A minibinder for a universal stress protein

The binder covers the edge of a β-sheet, along with a neighbouring helix and loops, on a universal stress protein from Alphaproteobacteria. Much of this surface is nonpolar, with a few histidines and threonines and a lysine at the end of the chain.

Target sequence: MKIMVPVDGSQPSLRAVKLAIAMTRQEPKSEVALVNVQNTGTLEFGDLGAATPTLLEQAAAEEGTAALKKAIALCKAAKVKFSTDIEMGPIAQTAIRIGKKRRVDHIVMGTRGLGGVRGLLLGSVTTALVHLATVPVTLVK

Starting binder sequence: DIEKLLEKLDKLLEELVKLSEKDSKSEFYIEVQKDENKEYYLKIFFKFKGGEVSIKVWPETKELEILDSKAKEGSLEKLIEILEKVKKVLSQ

Here is the predicted structure of the unmutated complex.
């Protein structure tokens, strides 16, 4: 089983990584695909006047590496086979494309707005992923 | 219908969070899938003190199926509460 986990460094995304790791224990030859997508829609507007494609790629790599740091540590500590992808683009569409390219069987992700005593709202990324996905999507609080 | 699914999913998440806050050892997750007829269904796993339950729900038809359940005698009321809350959200 190959599980894709979109990771942005938030606590919900790290809880999703932990669940994905636990799921790999139940099936042999399983692996986790850690995916970070940098939203170029905000990087491509106004404030990037003199920025070149190379500078954007370097910034995305640095931010994506930071976002994945704890998730990688969790996979290493659990001795789970894993891969990482950092790409730029619209978050949900890019994550789906990566998942198809890697032939993932499952998506595990955190929900946005979950916490303590506050009410729950599905984030726009989560909503889009549920709509676009062709494999099961598991949502973690 | 994706919009109906998302509305029910949001309400289910809200209720399951409330239920999990009553017990610090509780945890849950929800799996979203399409069946063979392209109808969305949800698989809910809820672990609580003294038990766990897995259920499958179809928001469009308001059907619910228990896939697995375990509860120690002292925890049966929690199991029933979870099932009743999920049924209530489906009926809305």
């Amino acid at each position: 089983m190959k599980i894709m986990v979109p990771v942005d460094g938030s606590q919900p995304s790290l809880r999703a990584v932990k669940l994905a790791i636990a799921m790999t224990r139940q099936e042999p030859k399983s692996e986790v695909a850690l995916v970070n997508v940098q939203n170029t829609g905000t990087l491509e507007f106004g404030d990037l006047g003199a920025a070149t494609p190379t500078l954007l790629e370097q910034a995305a790599a640095e931010e994506g590496t930071a976002a994945l740091k704890k998730a990688i540590a969790l996979c290493k500590a659990a001795k789970v086979k894993f891969s990482t992808d950092i790409e730029m683009g619209p978050i949900a569409q890019t994550a789906i494309r990566i998942g198809k390219k890697r032939r993932v069987d499952h998506i595990v992700m955190g929900t946005r707005g979950l916490g303590g005593v506050r009410g729950l709202l599905l984030g726009s990324v989560t909503t889009a992923l549920v709509h676009l996905a062709t494999v099961p999507v598991t949502l973690v609080k | 219908d994706i919009e109906k699914l998302l509305e029910k999913l949001d309400k289910l998440l809200e209720e399951l969070v409330k239920l999990s806050e009553k017990d610090s050892k509780s945890e849950f997750y929800i799996e979203v899938q399409k069946d063979e007829n392209k109808e969305y269904y949800l698989k809910i796993f809820f672990k609580f003190k003294g038990g766990e339950v897995s259920i499958k729900v179809w928001p469009e038809t308001k059907e619910l199926e228990i896939l697995d359940s375990k509860a120690k005698e002292g925890s049966l009321e929690k199991l029933i509460e979870i099932l009743e809350k999920v049924k209530k959200v489906l009926s809305q």

In the starting design, the binder's first strand pairs with the target's edge strand through backbone hydrogen bonds, binder I30 to target L139 and binder V32 to target V137. The binder's first helix lies alongside, running from target H131 past the loop around L122 to K141.

All structures and binding effects here are computed, not measured, and may be mistaken. Each mutant carries one mutation in the binder and is compared with the reference, meaning the best design up to that point.

Mutant 1. E21I is predicted to diminish binding. Neither the glutamate nor the isoleucine keeps a steady contact with the target from this spot on the first helix, so the contacts do not explain the loss. A nonpolar side chain with nothing to pack against may simply be a poor trade for a charged one. The starting design remains the reference.

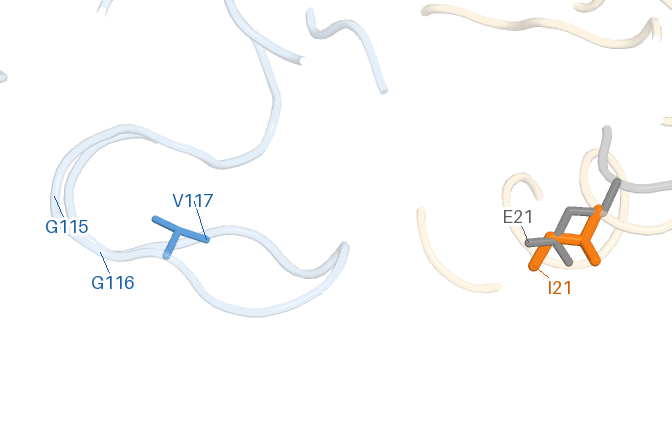
E21I near target G115, G116 and V117, with the old side chain in gray, the new one in orange and target residues in blue. In every panel, a dashed line is a polar contact in that particular model; a bond that most other predictions lack is treated as absent in the text.

Mutant 2. With Y29G, predicted affinity decreases sharply. The tyrosine, on the pairing strand, rests against target L19 and T138, whereas the glycine mutant cannot be placed on the target with confidence. Glycine removes the whole ring and makes the backbone more flexible, so it probably costs both packing and strand stability. Y29 stays.

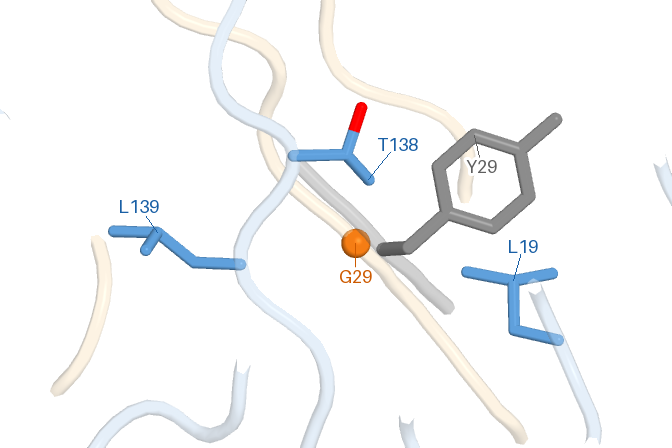
Y29G with target L19, T138 and L139.

Mutant 3. Q33D is predicted to bind better. At this end of the pairing strand, glutamine and aspartate both lie against target P136. Aspartate is shorter and negatively charged, but it finds no new partner, and the contacts leave the gain unexplained. This mutant becomes the reference.

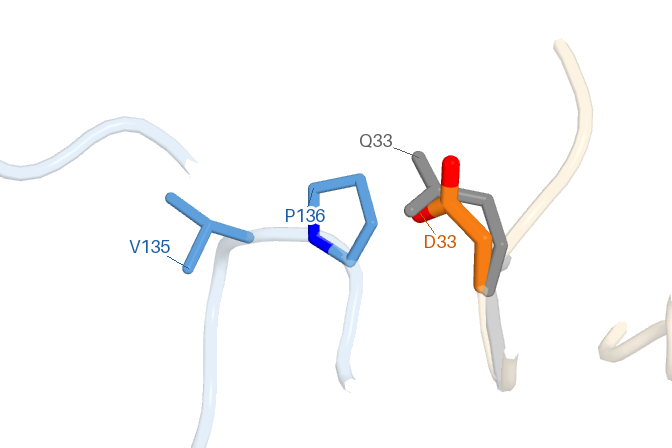
Q33D beside target V135 and P136.

Mutant 4. K88E leaves predicted affinity about the same. The position is on the binder's second helix, where neither side chain has a lasting contact with the target. Even a charge reversal seems to matter little this far from the interface, and the mutation is not kept.

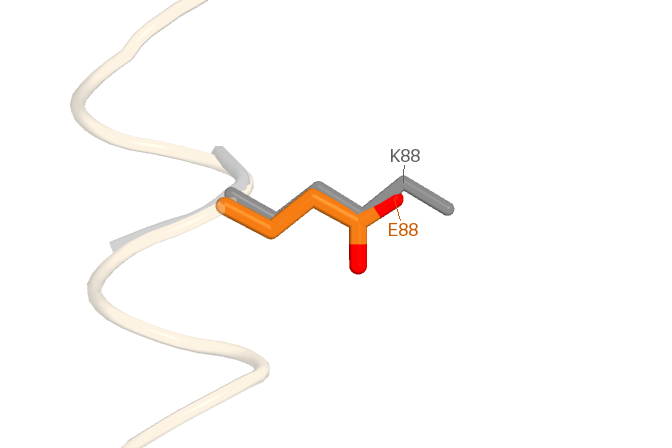
K88E, with no target residue close enough to be drawn.

Mutant 5. V17D is predicted to boost binding. Valine, on the first helix, only leans on target K141. Aspartate keeps that contact and adds a salt bridge, a likely source of the gain. Two contacts seen in the starting design also return: binder D10 hydrogen-bonds to the backbone of target L122, and binder F28 meets K141. The reference now carries Q33D and V17D.

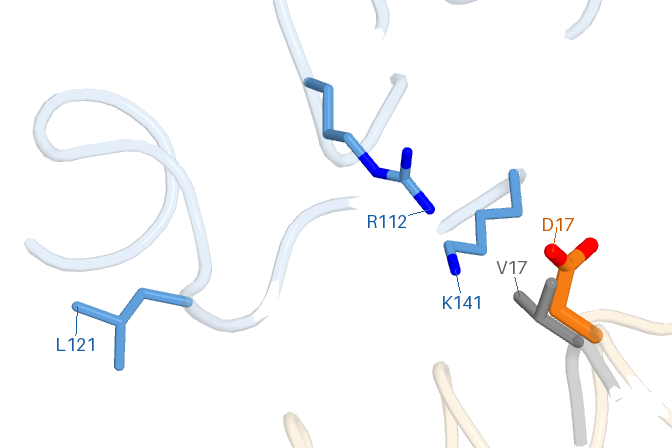
V17D with target R112, L121 and K141.

Mutant 6. Predicted affinity increases with E31T. The glutamate lies against target P136, while threonine instead packs against target T138 and forms a hydrogen bond with it. Threonine's branched side chain also favors strand geometry, so it plausibly supports the pairing as well as fitting its neighbour across the sheet. E31T joins Q33D and V17D in the reference.

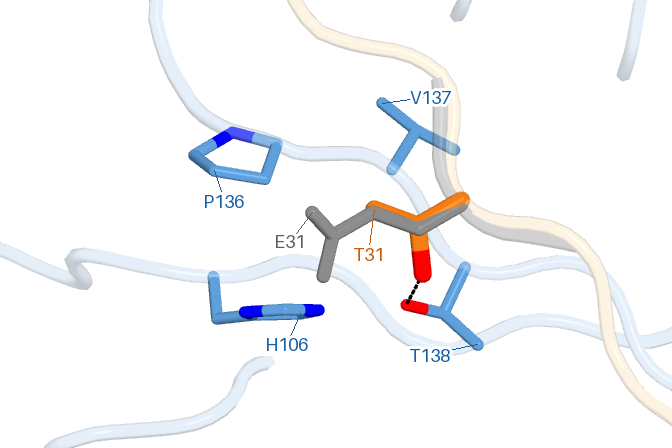
E31T among target H106, P136, V137 and T138.

Mutant 7. D33F is predicted to bind about as well as the reference. Phenylalanine takes over the aspartate's contact with target P136, and binder L6 picks up target T127. Since a large neutral ring does as well as a small acid, neither charge nor size alone seems to account for aspartate's advantage over glutamine. D33 is retained.

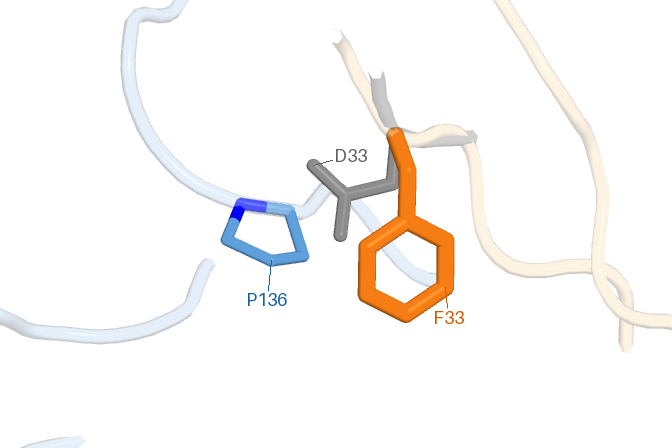
D33F next to target P136.

Mutant 8. L13R is predicted to bind worse. From the first helix, leucine nestles among target T111, L121 and L122. Arginine keeps the first two but loses L122, and it hydrogen-bonds to the backbone of target L120, while binder S20 gains a hydrogen bond to target K141. These bonds apparently fail to repay the cost of putting a charge in a largely nonpolar site. The reference is unchanged.

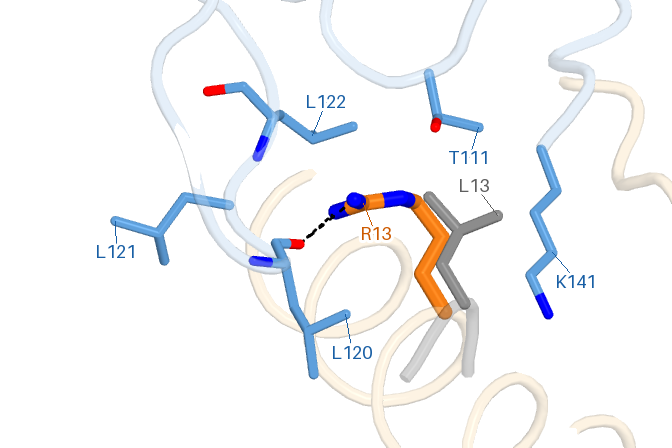
L13R with target T111, L120, L121, L122 and K141.

Mutant 9. Predicted affinity holds roughly steady with L6D. Leucine, early in the first helix, touches target V130 and H131. Aspartate gives up V130 but stays against H131 and forms a hydrogen bond with it. The polar contact may offset the lost nonpolar one, and the reference keeps L6.

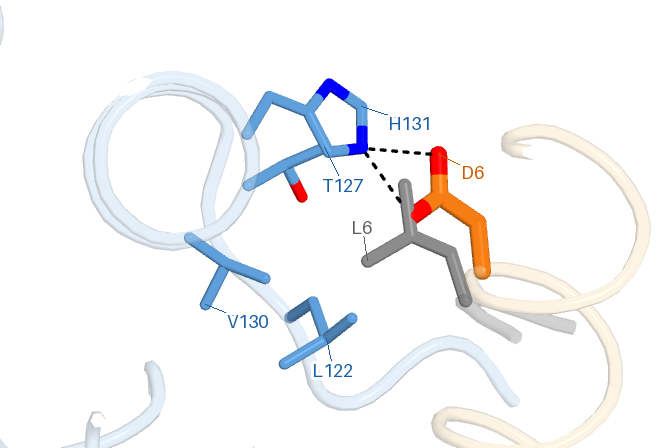
L6D with target L122, T127, V130 and H131.

Mutant 10. T31Y is predicted to diminish binding greatly. Threonine's hydrogen bond and packing with target T138 both disappear, and the ring lies against target H106 and P136 instead. Binder L6 also gains target T127. Tyrosine suits strands in general, so the likelier problem is that it is too long to engage T138 as threonine does. T31 stays.

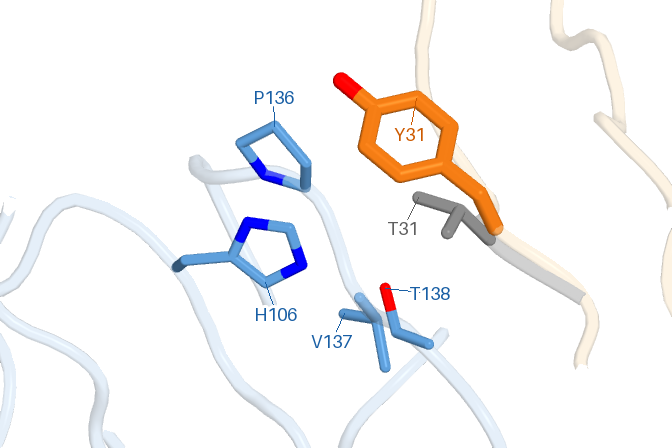
T31Y among target H106, P136, V137 and T138.

Mutant 11. I30Y is predicted to bind far worse. Both residues make the same backbone hydrogen bond with target L139. Elsewhere, binder F28 loses target K141 and binder I2 gains target V130, modest shifts for so large an effect. The bulkier, more polar tyrosine may disturb the packing around the strand, though the contacts do not establish this. The mutation is dropped.

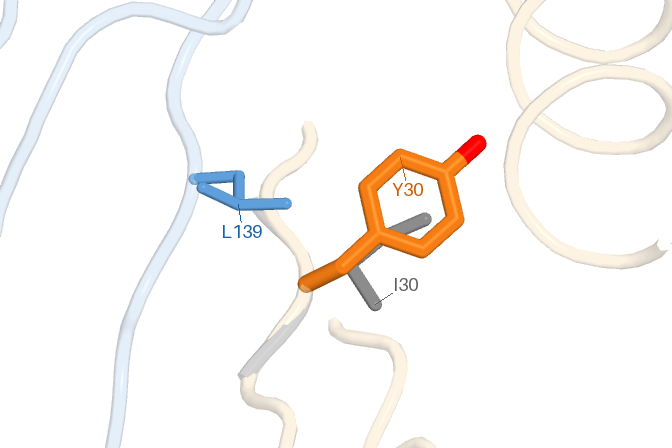
I30Y beside target L139.

Mutant 12. With F28D, predicted affinity decreases. Phenylalanine, on the pairing strand, lies against target K141, whose long hydrocarbon stem suits an aromatic ring. Aspartate forms no salt bridge with the lysine and only grazes target L139 and V140. Unlike at position 17, an acid here seems to give up packing for nothing in return. F28 is retained.

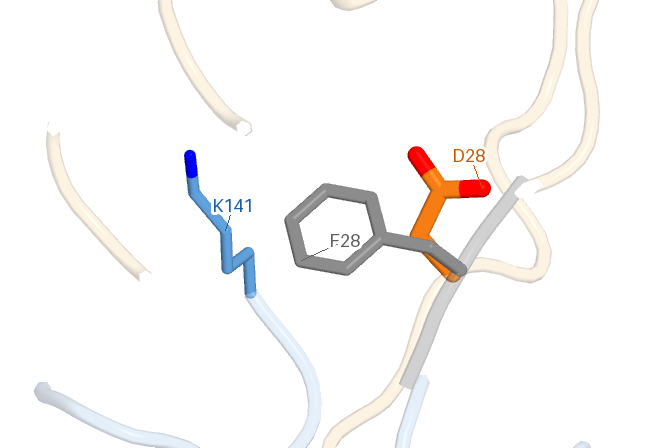
F28D near target K141.

Mutant 13. D10A makes little difference to predicted binding. The aspartate, on the first helix, touches target L122 and hydrogen-bonds to its backbone. Alanine keeps the touch without the bond. That bond may be worth little compared with one to water, or alanine's preference for helices may make up for it. The reference keeps D10.

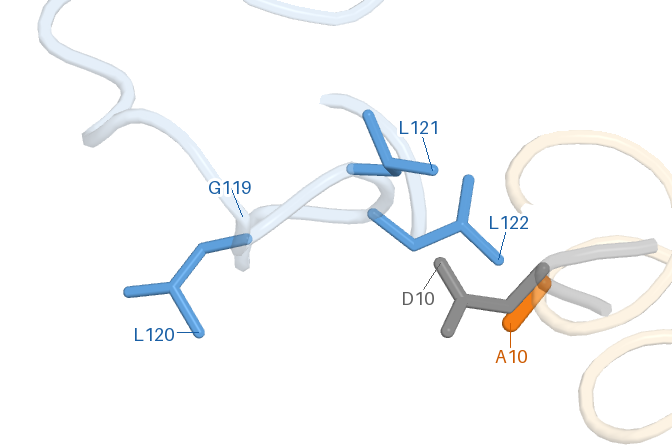
D10A beside the target loop from G119 to L122.

Mutant 14. Predicted affinity decreases steeply with T31N. Like threonine, asparagine hydrogen-bonds to target T138, and it adds a bond to the backbone of target V137, while binder L6 gains target T127. However, the packing against T138 is lost, and asparagine is a poorer strand former. Together with the glutamate and tyrosine results, this suggests that threonine's compact, branched shape matters alongside its hydroxyl. T31 is kept.

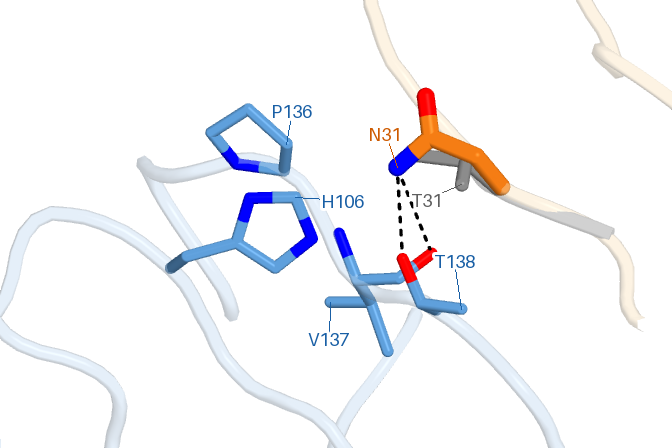
T31N among target H106, P136, V137 and T138.

Mutant 15. Y29S is predicted to diminish binding. Where tyrosine sits firmly on target L19 and T138, serine only brushes these two and target L139. Serine has a hydroxyl too, but lacks the ring's reach and area. As with glycine, lost packing is a likely cause, and Y29 remains in the reference.

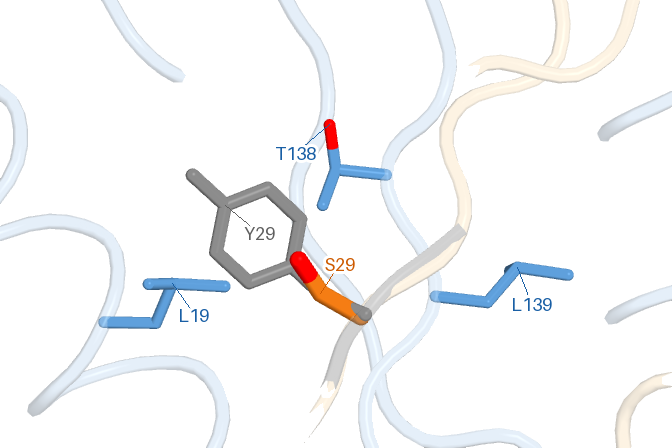
Y29S with target L19, T138 and L139.

Mutant 16. I2Y leaves predicted binding essentially unchanged. Isoleucine, at the start of the first helix, touches target H131. Tyrosine covers both V130 and H131 and hydrogen-bonds to the target backbone at T127 and H131. Meanwhile binder L6 shifts from target V130 to T127, and binder F28 loses target K141. The gains and losses may cancel, and the mutation is not carried forward.

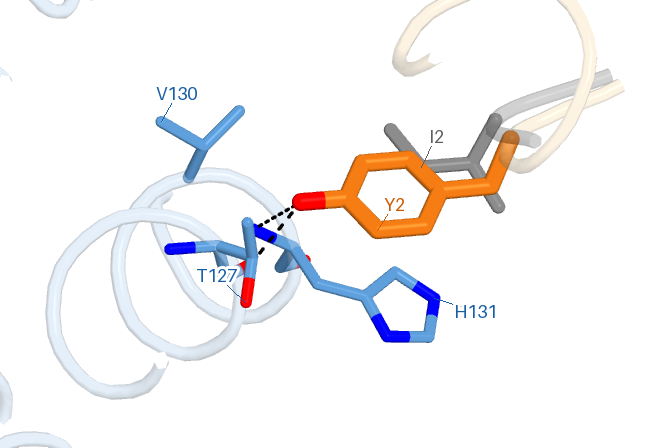
I2Y with target T127, V130 and H131.

Mutant 17. L9W is predicted to bind much worse. Leucine reaches from the first helix to target L122 and L139, whereas tryptophan loses both and hardly meets target L121. Binder L13 also loses target T111 and L122, binder L6 trades target V130 for T127, and binder T31 gains target P136. The large ring probably does not fit and pushes the helix out of place. L9 stays.

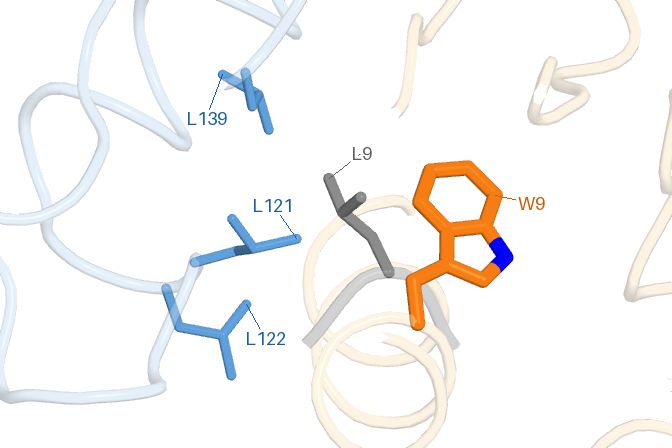
L9W with target L121, L122 and L139.

Mutant 18. With L13K, predicted affinity decreases. Of leucine's target partners, lysine keeps T111 and loses L121 and L122, and binder F28 also comes away from target K141. Arginine fares similarly, which suggests that a long, positively charged side chain cannot replace leucine against this leucine-rich loop. The reference stands.

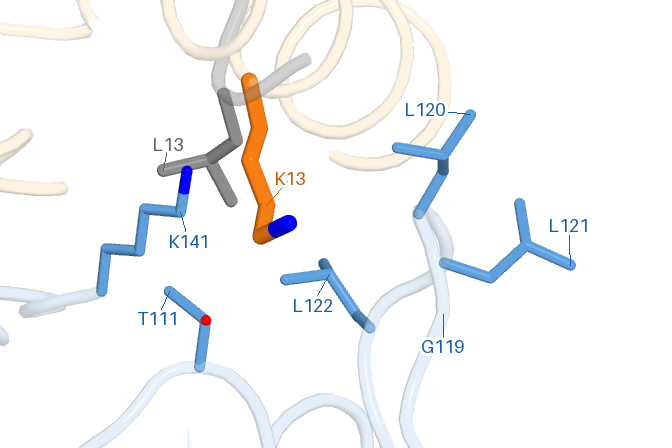
L13K with target T111, the loop from G119 to L122, and K141.

The best design overall combines V17D, E31T and Q33D. It is predicted to bind far better than the starting design, and its interface is modelled with confidence.

Final binder sequence: DIEKLLEKLDKLLEELDKLSEKDSKSEFYITVDKDENKEYYLKIFFKFKGGEVSIKVWPETKELEILDSKAKEGSLEKLIEILEKVKKVLSQ

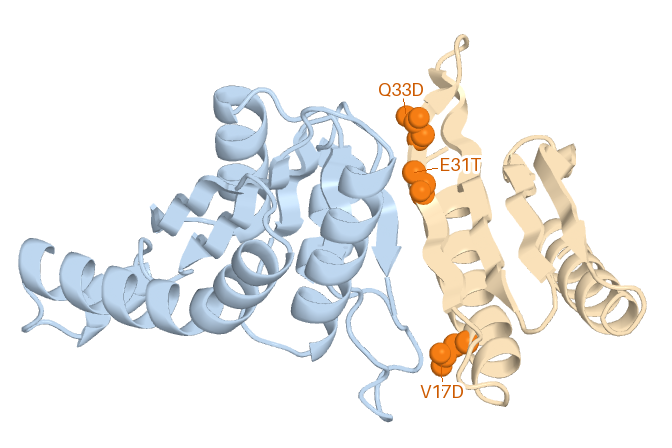
The whole final complex, with the target in pale blue, the binder in pale orange and the side chains that differ from the start as orange spheres.

Against this target, the predictions favor a binder strand that pairs with target V137 and L139 and carries well-fitted side chains. Binder position 31 does best with threonine, which both packs against and hydrogen-bonds to target T138. Aromatic rings suit position 29, over target L19 and T138, and position 28, against target K141. Isoleucine is preferred to tyrosine at 30. At 33, beside target P136, aspartate is favored over glutamine, and phenylalanine does about as well.

On the helix, the predictions favor leucines at binder positions 9 and 13, against the nonpolar patch of target L121, L122 and L139, and an aspartate at 17 to pair with target K141. Positions 2, 6, 10 and 88 each tolerate the one substitution tried. The changes predicted to cost affinity are small residues at 28 or 29, bulky rings at 9, 30 or 31, asparagine at 31, positive charge at 13 and isoleucine at 21. Extra hydrogen bonds that come at the expense of close packing bring no predicted gain.